# Designing a minibinder against Cmr5

The target is the CRISPR type III-B/RAMP module-associated protein Cmr5 from a Thorarchaeota archaeon.

Target sequence: MNDTGLAQIGDTLVNLCYSVAKSLTIGKMVGEKVRDSVLAKAIRSNPIYGQIGRRTDAGAAGDAYEAIMAYLWLTGQTTIEEIITILRGNLVIDDRTSRKREAEAAALAFQKLLETMASRLPKESQ

Starting binder: MISKERADRLADDAIAYNARIKELGEDSPEGKRLYNELALRVIELAIPEPGFKELFREYAERRRDSDDPDQRAAGELYLAHLEANQ

The two are predicted to dock like this:
């Protein structure tokens, strides 16, 4: 399975987990796609981004985030329940939060998710 | 644990579904239907995970209880899917 397939699965995975986490956090049903800029911000703030090569646009960085999450899920190193739980625990919003403030809060929650997950990726021997 | 065969099939499906969704438009009725089908494929693989069915049932129930009729219909569909998959 190549990086393209991983990013495509990851897109669905991330959107599902975020929709569930947000819906449970604010007590209202939402079905949302996570913006590429949110994921790009989250991964660019993590040291792992330098290890996987830098991206010049938000789409490429967001794809990298999605591929990482798909890899960890498919190889049994995380679960959808764990991802949702971490997002719920770090998503500081309520039903009155503006869209701009929500995007900032979402980026932080995905940053925290990646901080938890990054150590589970294979590392080169040094 | 997801087998390699199931993961490879999901990857192929994700590529094909997303290409078709992009062609049709993400906001089109047909694009949304394909997205939901792909999402259900992910959900189906997650059902064996400890705790997932309870969590997803809570989500589906909130969707069923929404004051938006489309979200109510979707929540009923998701709950029916959970019962069909035990």

All structures and binding effects here are computed estimates that only experiments could confirm.

## The binder's helices and the target's W73 and M29

Round 1 introduces V42I and R62I into the binder, and the design ranks better. In helix 2, I42 keeps the valine's contacts with target T12 and W73 and also reaches L13. In helix 3, R62's hydrogen bond to the target's S23 backbone gives way to I62 lying against target L24, G27, K28 and M29. Both plausibly bury more nonpolar surface, though neither can be credited alone. The pair becomes the running best.

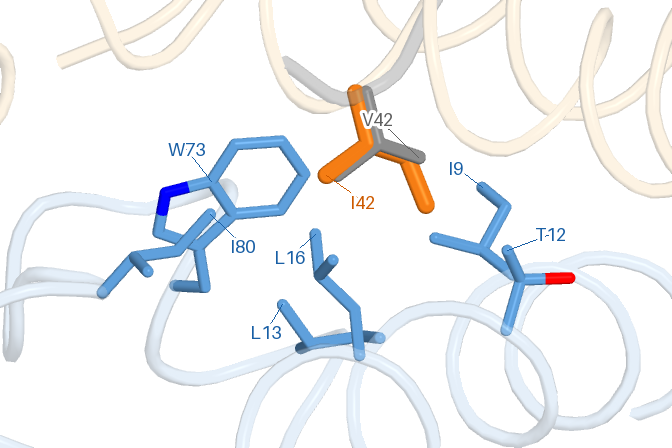
V42I, with the old side chain in gray, the new one in orange, and target residues including T12, L13 and W73 in blue. Throughout, dashed lines are the polar contacts of just the one model drawn; the text goes by what most predictions agree on, which may be fewer bonds.

Round 2 pairs I2G with Y59F and ranks far worse. Binder I2, in the N-terminal loop, rests against target W73 and L74 and forms a backbone hydrogen bond with L74; glycine keeps no lasting contact. F59, in helix 3, still meets target V20, S23 and M29. The detached loop is the more visible loss, but the missing tyrosine hydroxyl may also matter.

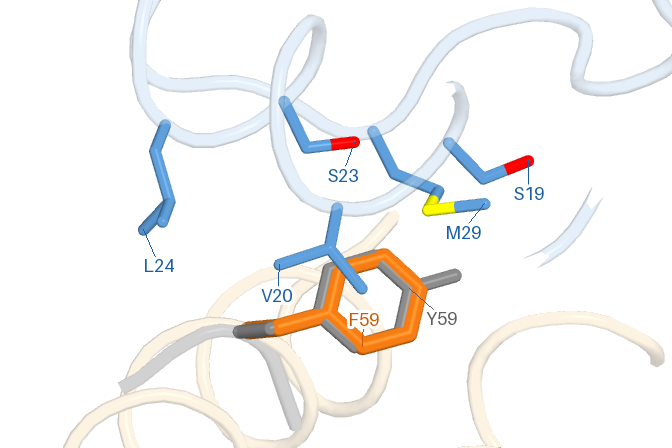
Y59F beside target S19, V20, S23 and M29.

With P50R and Q71M, round 3 ranks about the same, and neither is kept. Binder loop position 50 only grazes target E81 as either residue, so the added positive charge finds no salt bridge. In helix 4, methionine meets target M29 just as glutamine does.

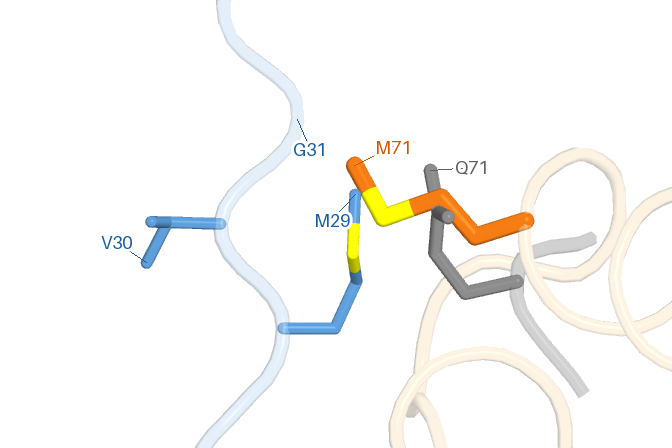
Q71M near target M29, V30 and G31.

Round 4, Y59I with R63F, ranks far worse. Binder I59 touches target V20 and L24 but gives up the tyrosine's contacts with S23 and M29. F63, a turn along helix 3, adds target K28 to M29, while binder L55 loses target L24 and binder I62 loses M29. The pair appears to disturb how this helix sits.

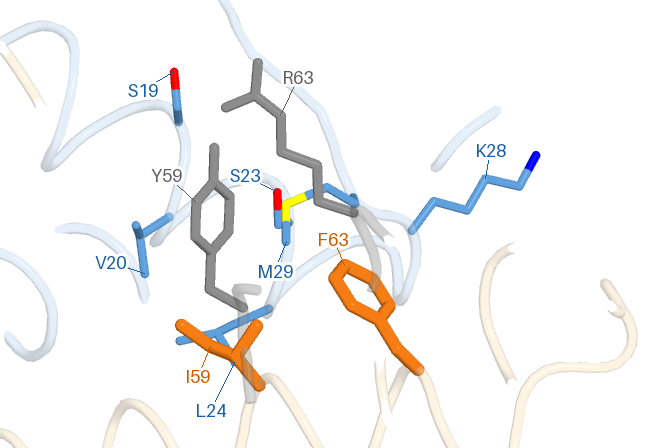
Y59I and R63F with target V20, S23, L24, K28 and M29.

## Around the target's I9, T12 and L16

L10Y, alone in round 5, ranks worse. In binder helix 1, leucine spans target I9 and W73, whereas tyrosine touches only I9. Binder A11 and Y35 also lose target M1 and T12, respectively, which suggests that the rigid ring displaces its surroundings.

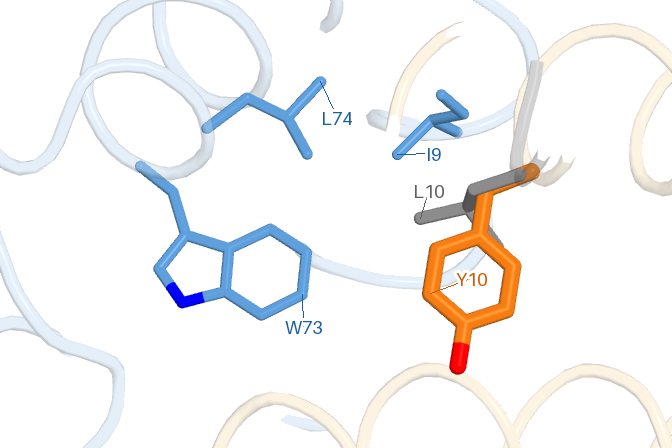
L10Y beside target I9, W73 and L74.

Round 6 combines I42L and L55A, and the result ranks worse. Binder L42 meets the same target residues as isoleucine: T12, L13 and W73. In helix 3, L55 covers target L24, E81 and I84, while alanine merely brushes L24. That lost packing is the likelier cause, although the mutations are not separated.

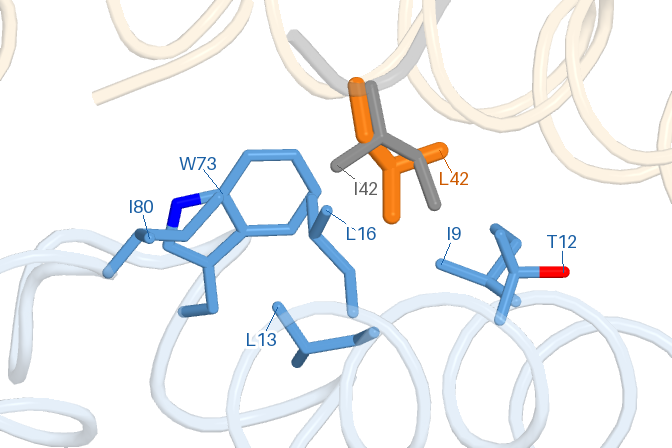
I42L among target T12, L13 and W73.

Round 7 makes the single mutation I42Y, which ranks better. The tyrosine retains target T12, L13 and W73, extends to I9, and hydrogen bonds to the I9 backbone. A ring among nonpolar side chains, with a partner for its hydroxyl, plausibly explains the gain. Binder A11 and E49 pick up target I9 and I80, respectively, while binder I15 and N18 lose some packing. Y42 joins the running best.

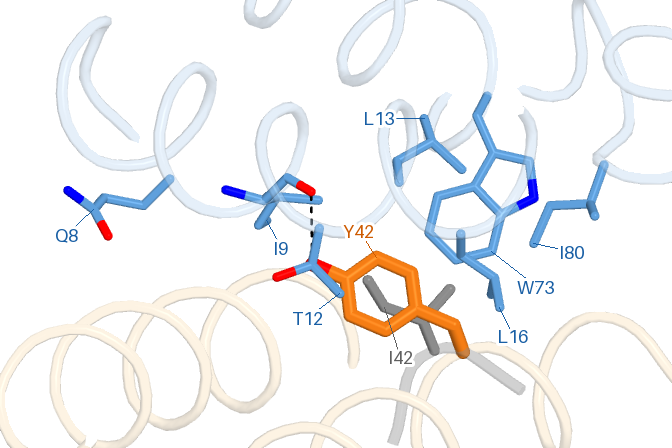
I42Y with target I9, T12, L13 and W73.

In round 8, A14S and Y42T together rank about the same. Binder S14, in helix 1, meets target Q8 and I9 as alanine does. T42 keeps target T12 and W73 but loses I9, L13 and the hydrogen bond. New contacts from binder I43 and F56 to target L16 may compensate, but the tie is not clearly explained, and it cautions against treating tyrosine as indispensable. The running best keeps A14 and Y42.

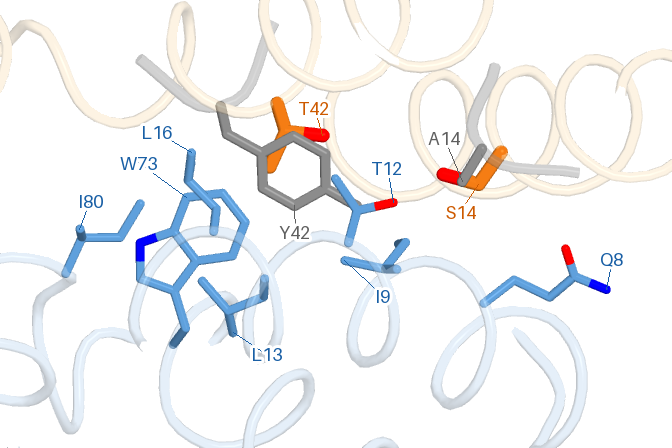
Y42T and A14S with target Q8, I9, T12, L13 and W73.

Y35F leaves the ranking essentially unchanged in round 9 and is not kept. In binder helix 2, tyrosine only skims target T12, N15 and L16, and phenylalanine settles more closely against them. The added contact brings no evident predicted benefit.

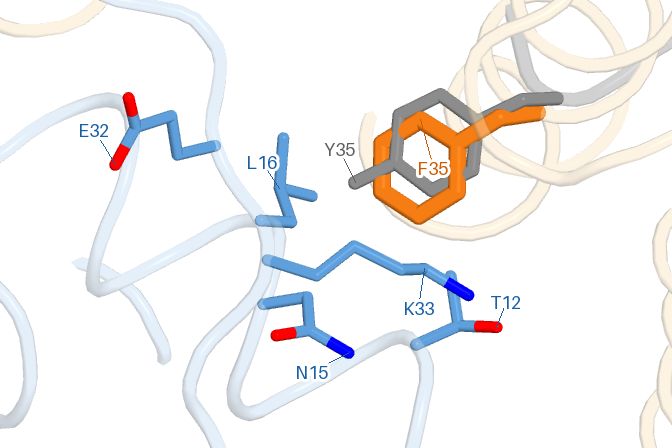
Y35F near target T12, N15 and L16.

Round 10 tries L10F, and it ranks worse. Binder F10 touches target W73 and L74 but leaves I9, and binder I2 loses its backbone hydrogen bond to L74. Some contacts form elsewhere, yet as with tyrosine, the ring fails to span I9 and W73. Leucine's shape seems to matter more than hydrophobicity alone.

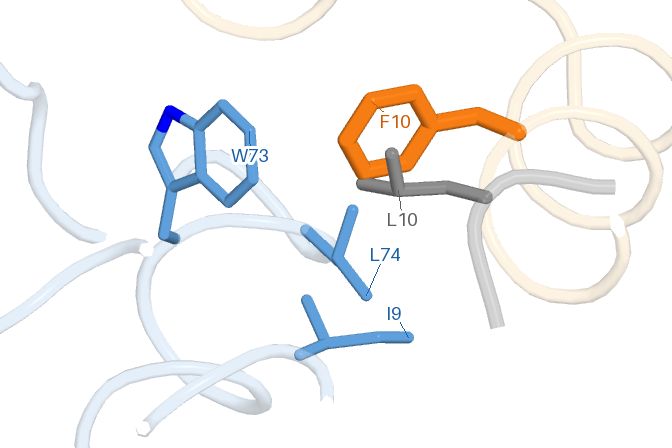
L10F beside target I9, W73 and L74.

Round 11 brings A39V, which ranks better. Alanine in binder helix 2 scarcely reaches target L16; valine's extra methyl groups press against it, and binder F56 now meets L16 too. Closing a small hydrophobic gap probably outweighs losing binder A46's contact with target I80 and binder E58's salt bridge with target R88. V39 is carried forward.

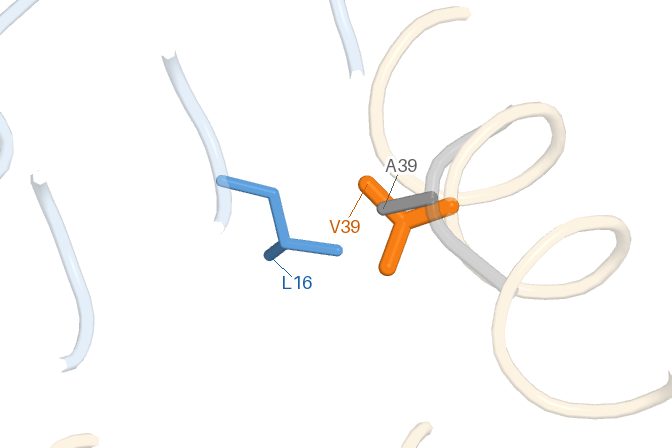
A39V next to target L16.

## The target's S19 to M29 stretch and the edge at L74

The design in round 12 carries R63H and ranks worse. Histidine still touches target M29, so the visible changes lie nearby: binder F56 loses target L16 and V20, and binder Y59 loses the hydrogen bond it makes to target S19 in the running best. Arginine's long, flexible chain may let helix 3 sit better than a ring does.

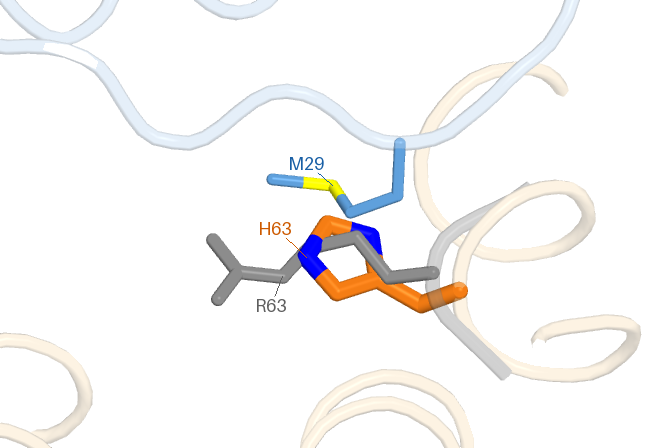
R63H next to target M29.

Round 13, with L45W and Y59V, ranks far worse. Binder V59 contacts target V20 and L24, abandoning S23, M29 and the S19 hydrogen bond. In helix 2, W45 adds target L74 to W73, but binder I2's backbone bond to L74 and binder A7's contact with it disappear. Shrinking one side chain and crowding with the other could both contribute.

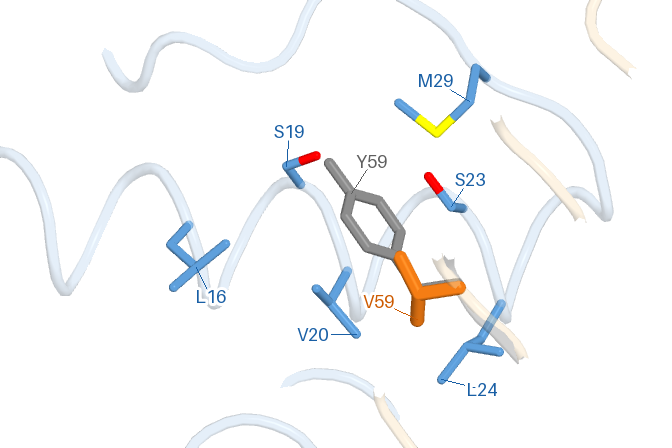
Y59V with target S19, V20, S23, L24 and M29.

For round 14 the mutations are I2V and I15Y, and the ranking barely moves. Binder V2 loses target W73 but, unlike glycine, preserves the contact and backbone bond with L74. In helix 1, Y15 meets target Q8 as isoleucine does, while binder N18 loses its hydrogen bond to Q8. These losses seem tolerable, but neither mutation is kept.

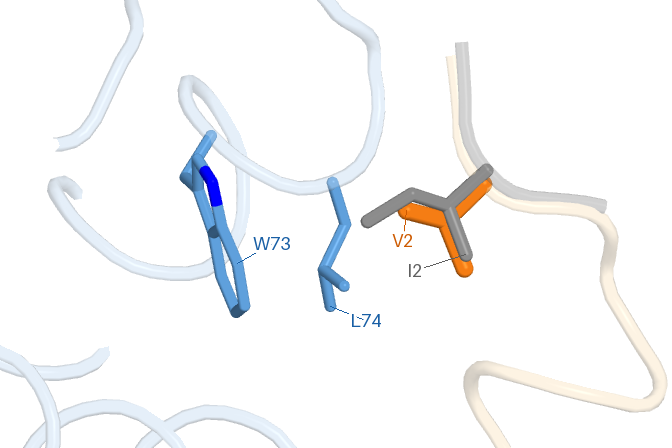
I2V beside target W73 and L74.

L45F ranks worse in round 15. Both side chains lie against target W73, but with phenylalanine, binder E49 loses its hydrogen bond to W73 and binder F56 loses target L16. Although binder A46 regains target I80, the ring, like tryptophan earlier, appears to unsettle neighboring interactions.

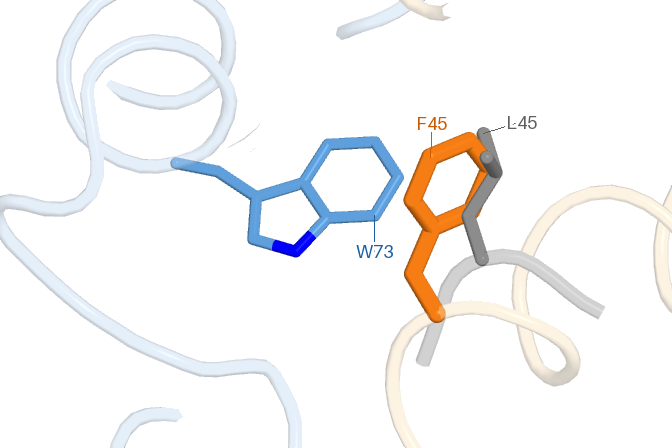
L45F against target W73.

Round 16 tests A7G, which ranks level with the running best and is not adopted. Alanine in binder helix 1 rests against target L74, whereas glycine only grazes M1, I9 and L74. That methyl group seems to contribute little.

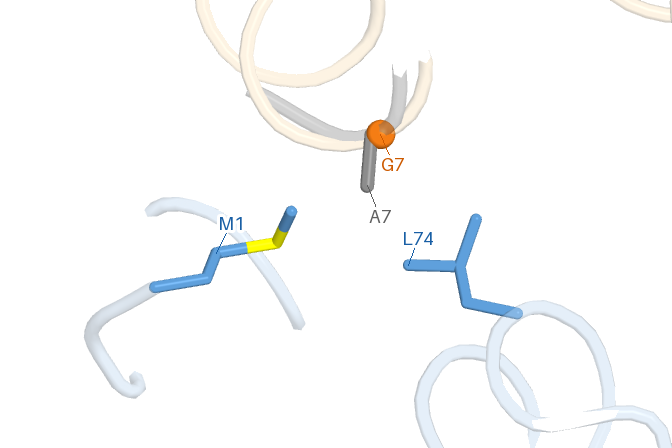
A7G near target M1 and L74.

## The binder's loop beside the target's W73 and I80

Round 17 joins L10K to E49Y and ranks worse. Binder E49, in the loop after helix 2, hydrogen bonds to target W73 and the I80 backbone and lies against T79 and I80. Tyrosine holds none of these, probably because it cannot stand in for a carboxylate accepting hydrogen bonds. Binder K10 shifts from target I9 toward L74, as F10 does, and binder I2 loses its backbone bond. Either mutation could be responsible.

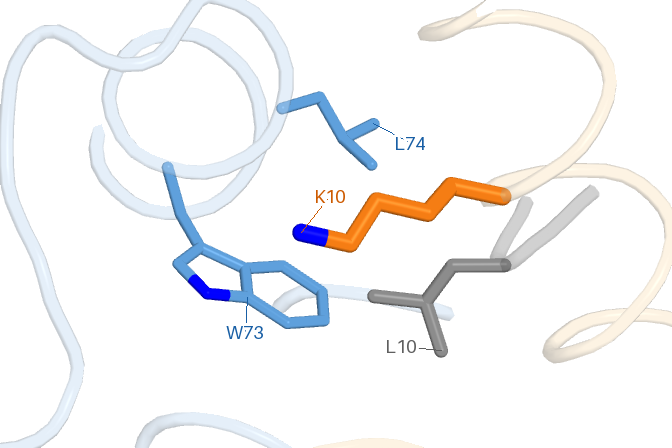
L10K near target W73 and L74, with the old binder overlaid on the new pose.

In round 18, E49V with Y59R ranks far worse. The binder cannot be placed reliably on the target, so no new contacts can be read. The pair removes both the glutamate that bonds to target W73 and I80 and the tyrosine that bonds to target S19, plausibly weakening separate anchors at once.

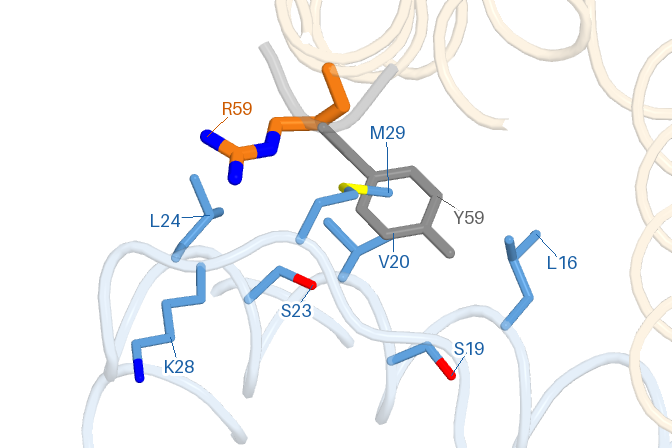
Y59R with target S19, V20, S23 and M29.

## The resulting complex

The best design overall is that of round 11, carrying A39V, V42Y and R62I. It ranks far better than the start, and its interface is predicted with confidence.

Final binder: MISKERADRLADDAIAYNARIKELGEDSPEGKRLYNELVLRYIELAIPEPGFKELFREYAEIRRDSDDPDQRAAGELYLAHLEANQ

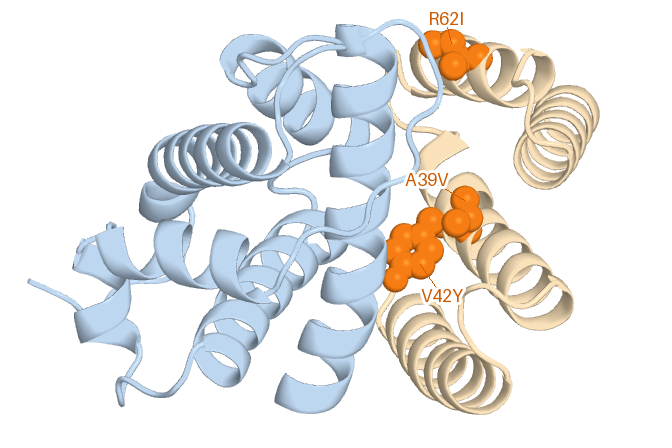
The whole final complex, with the target in pale blue, the binder in pale orange, and side chains that differ from the start as orange spheres.

## What this target wants

The predictions favor close hydrophobic packing supported by well-placed hydrogen bonds. On binder helix 2, they favor valine at 39 against target L16 and tyrosine at 42 among target I9, T12, L13 and W73, although threonine ties when accompanied by A14S. Beside target W73, they favor leucine at binder positions 10 and 45. Aromatic rings are best avoided at both, since every one tried ranks worse.

On binder helix 3, the predictions favor L55 against target L24 and I84, Y59 across target S19 to M29, and I62 and R63 beside target M29. Every design replacing Y59 ranks far worse, though each carries a second mutation. The evidence for L55 and I62 also comes from pairs, as does that for the loop anchors: glutamate at binder position 49 for target W73 and I80, and isoleucine or valine, rather than glycine, at position 2 for target L74.

Binder positions 7, 14, 15, 35, 50 and 71 appear tolerant of the substitutions tried. Elsewhere, the predictions favor filling gaps while avoiding bulk that displaces neighboring contacts and truncations that detach these anchors.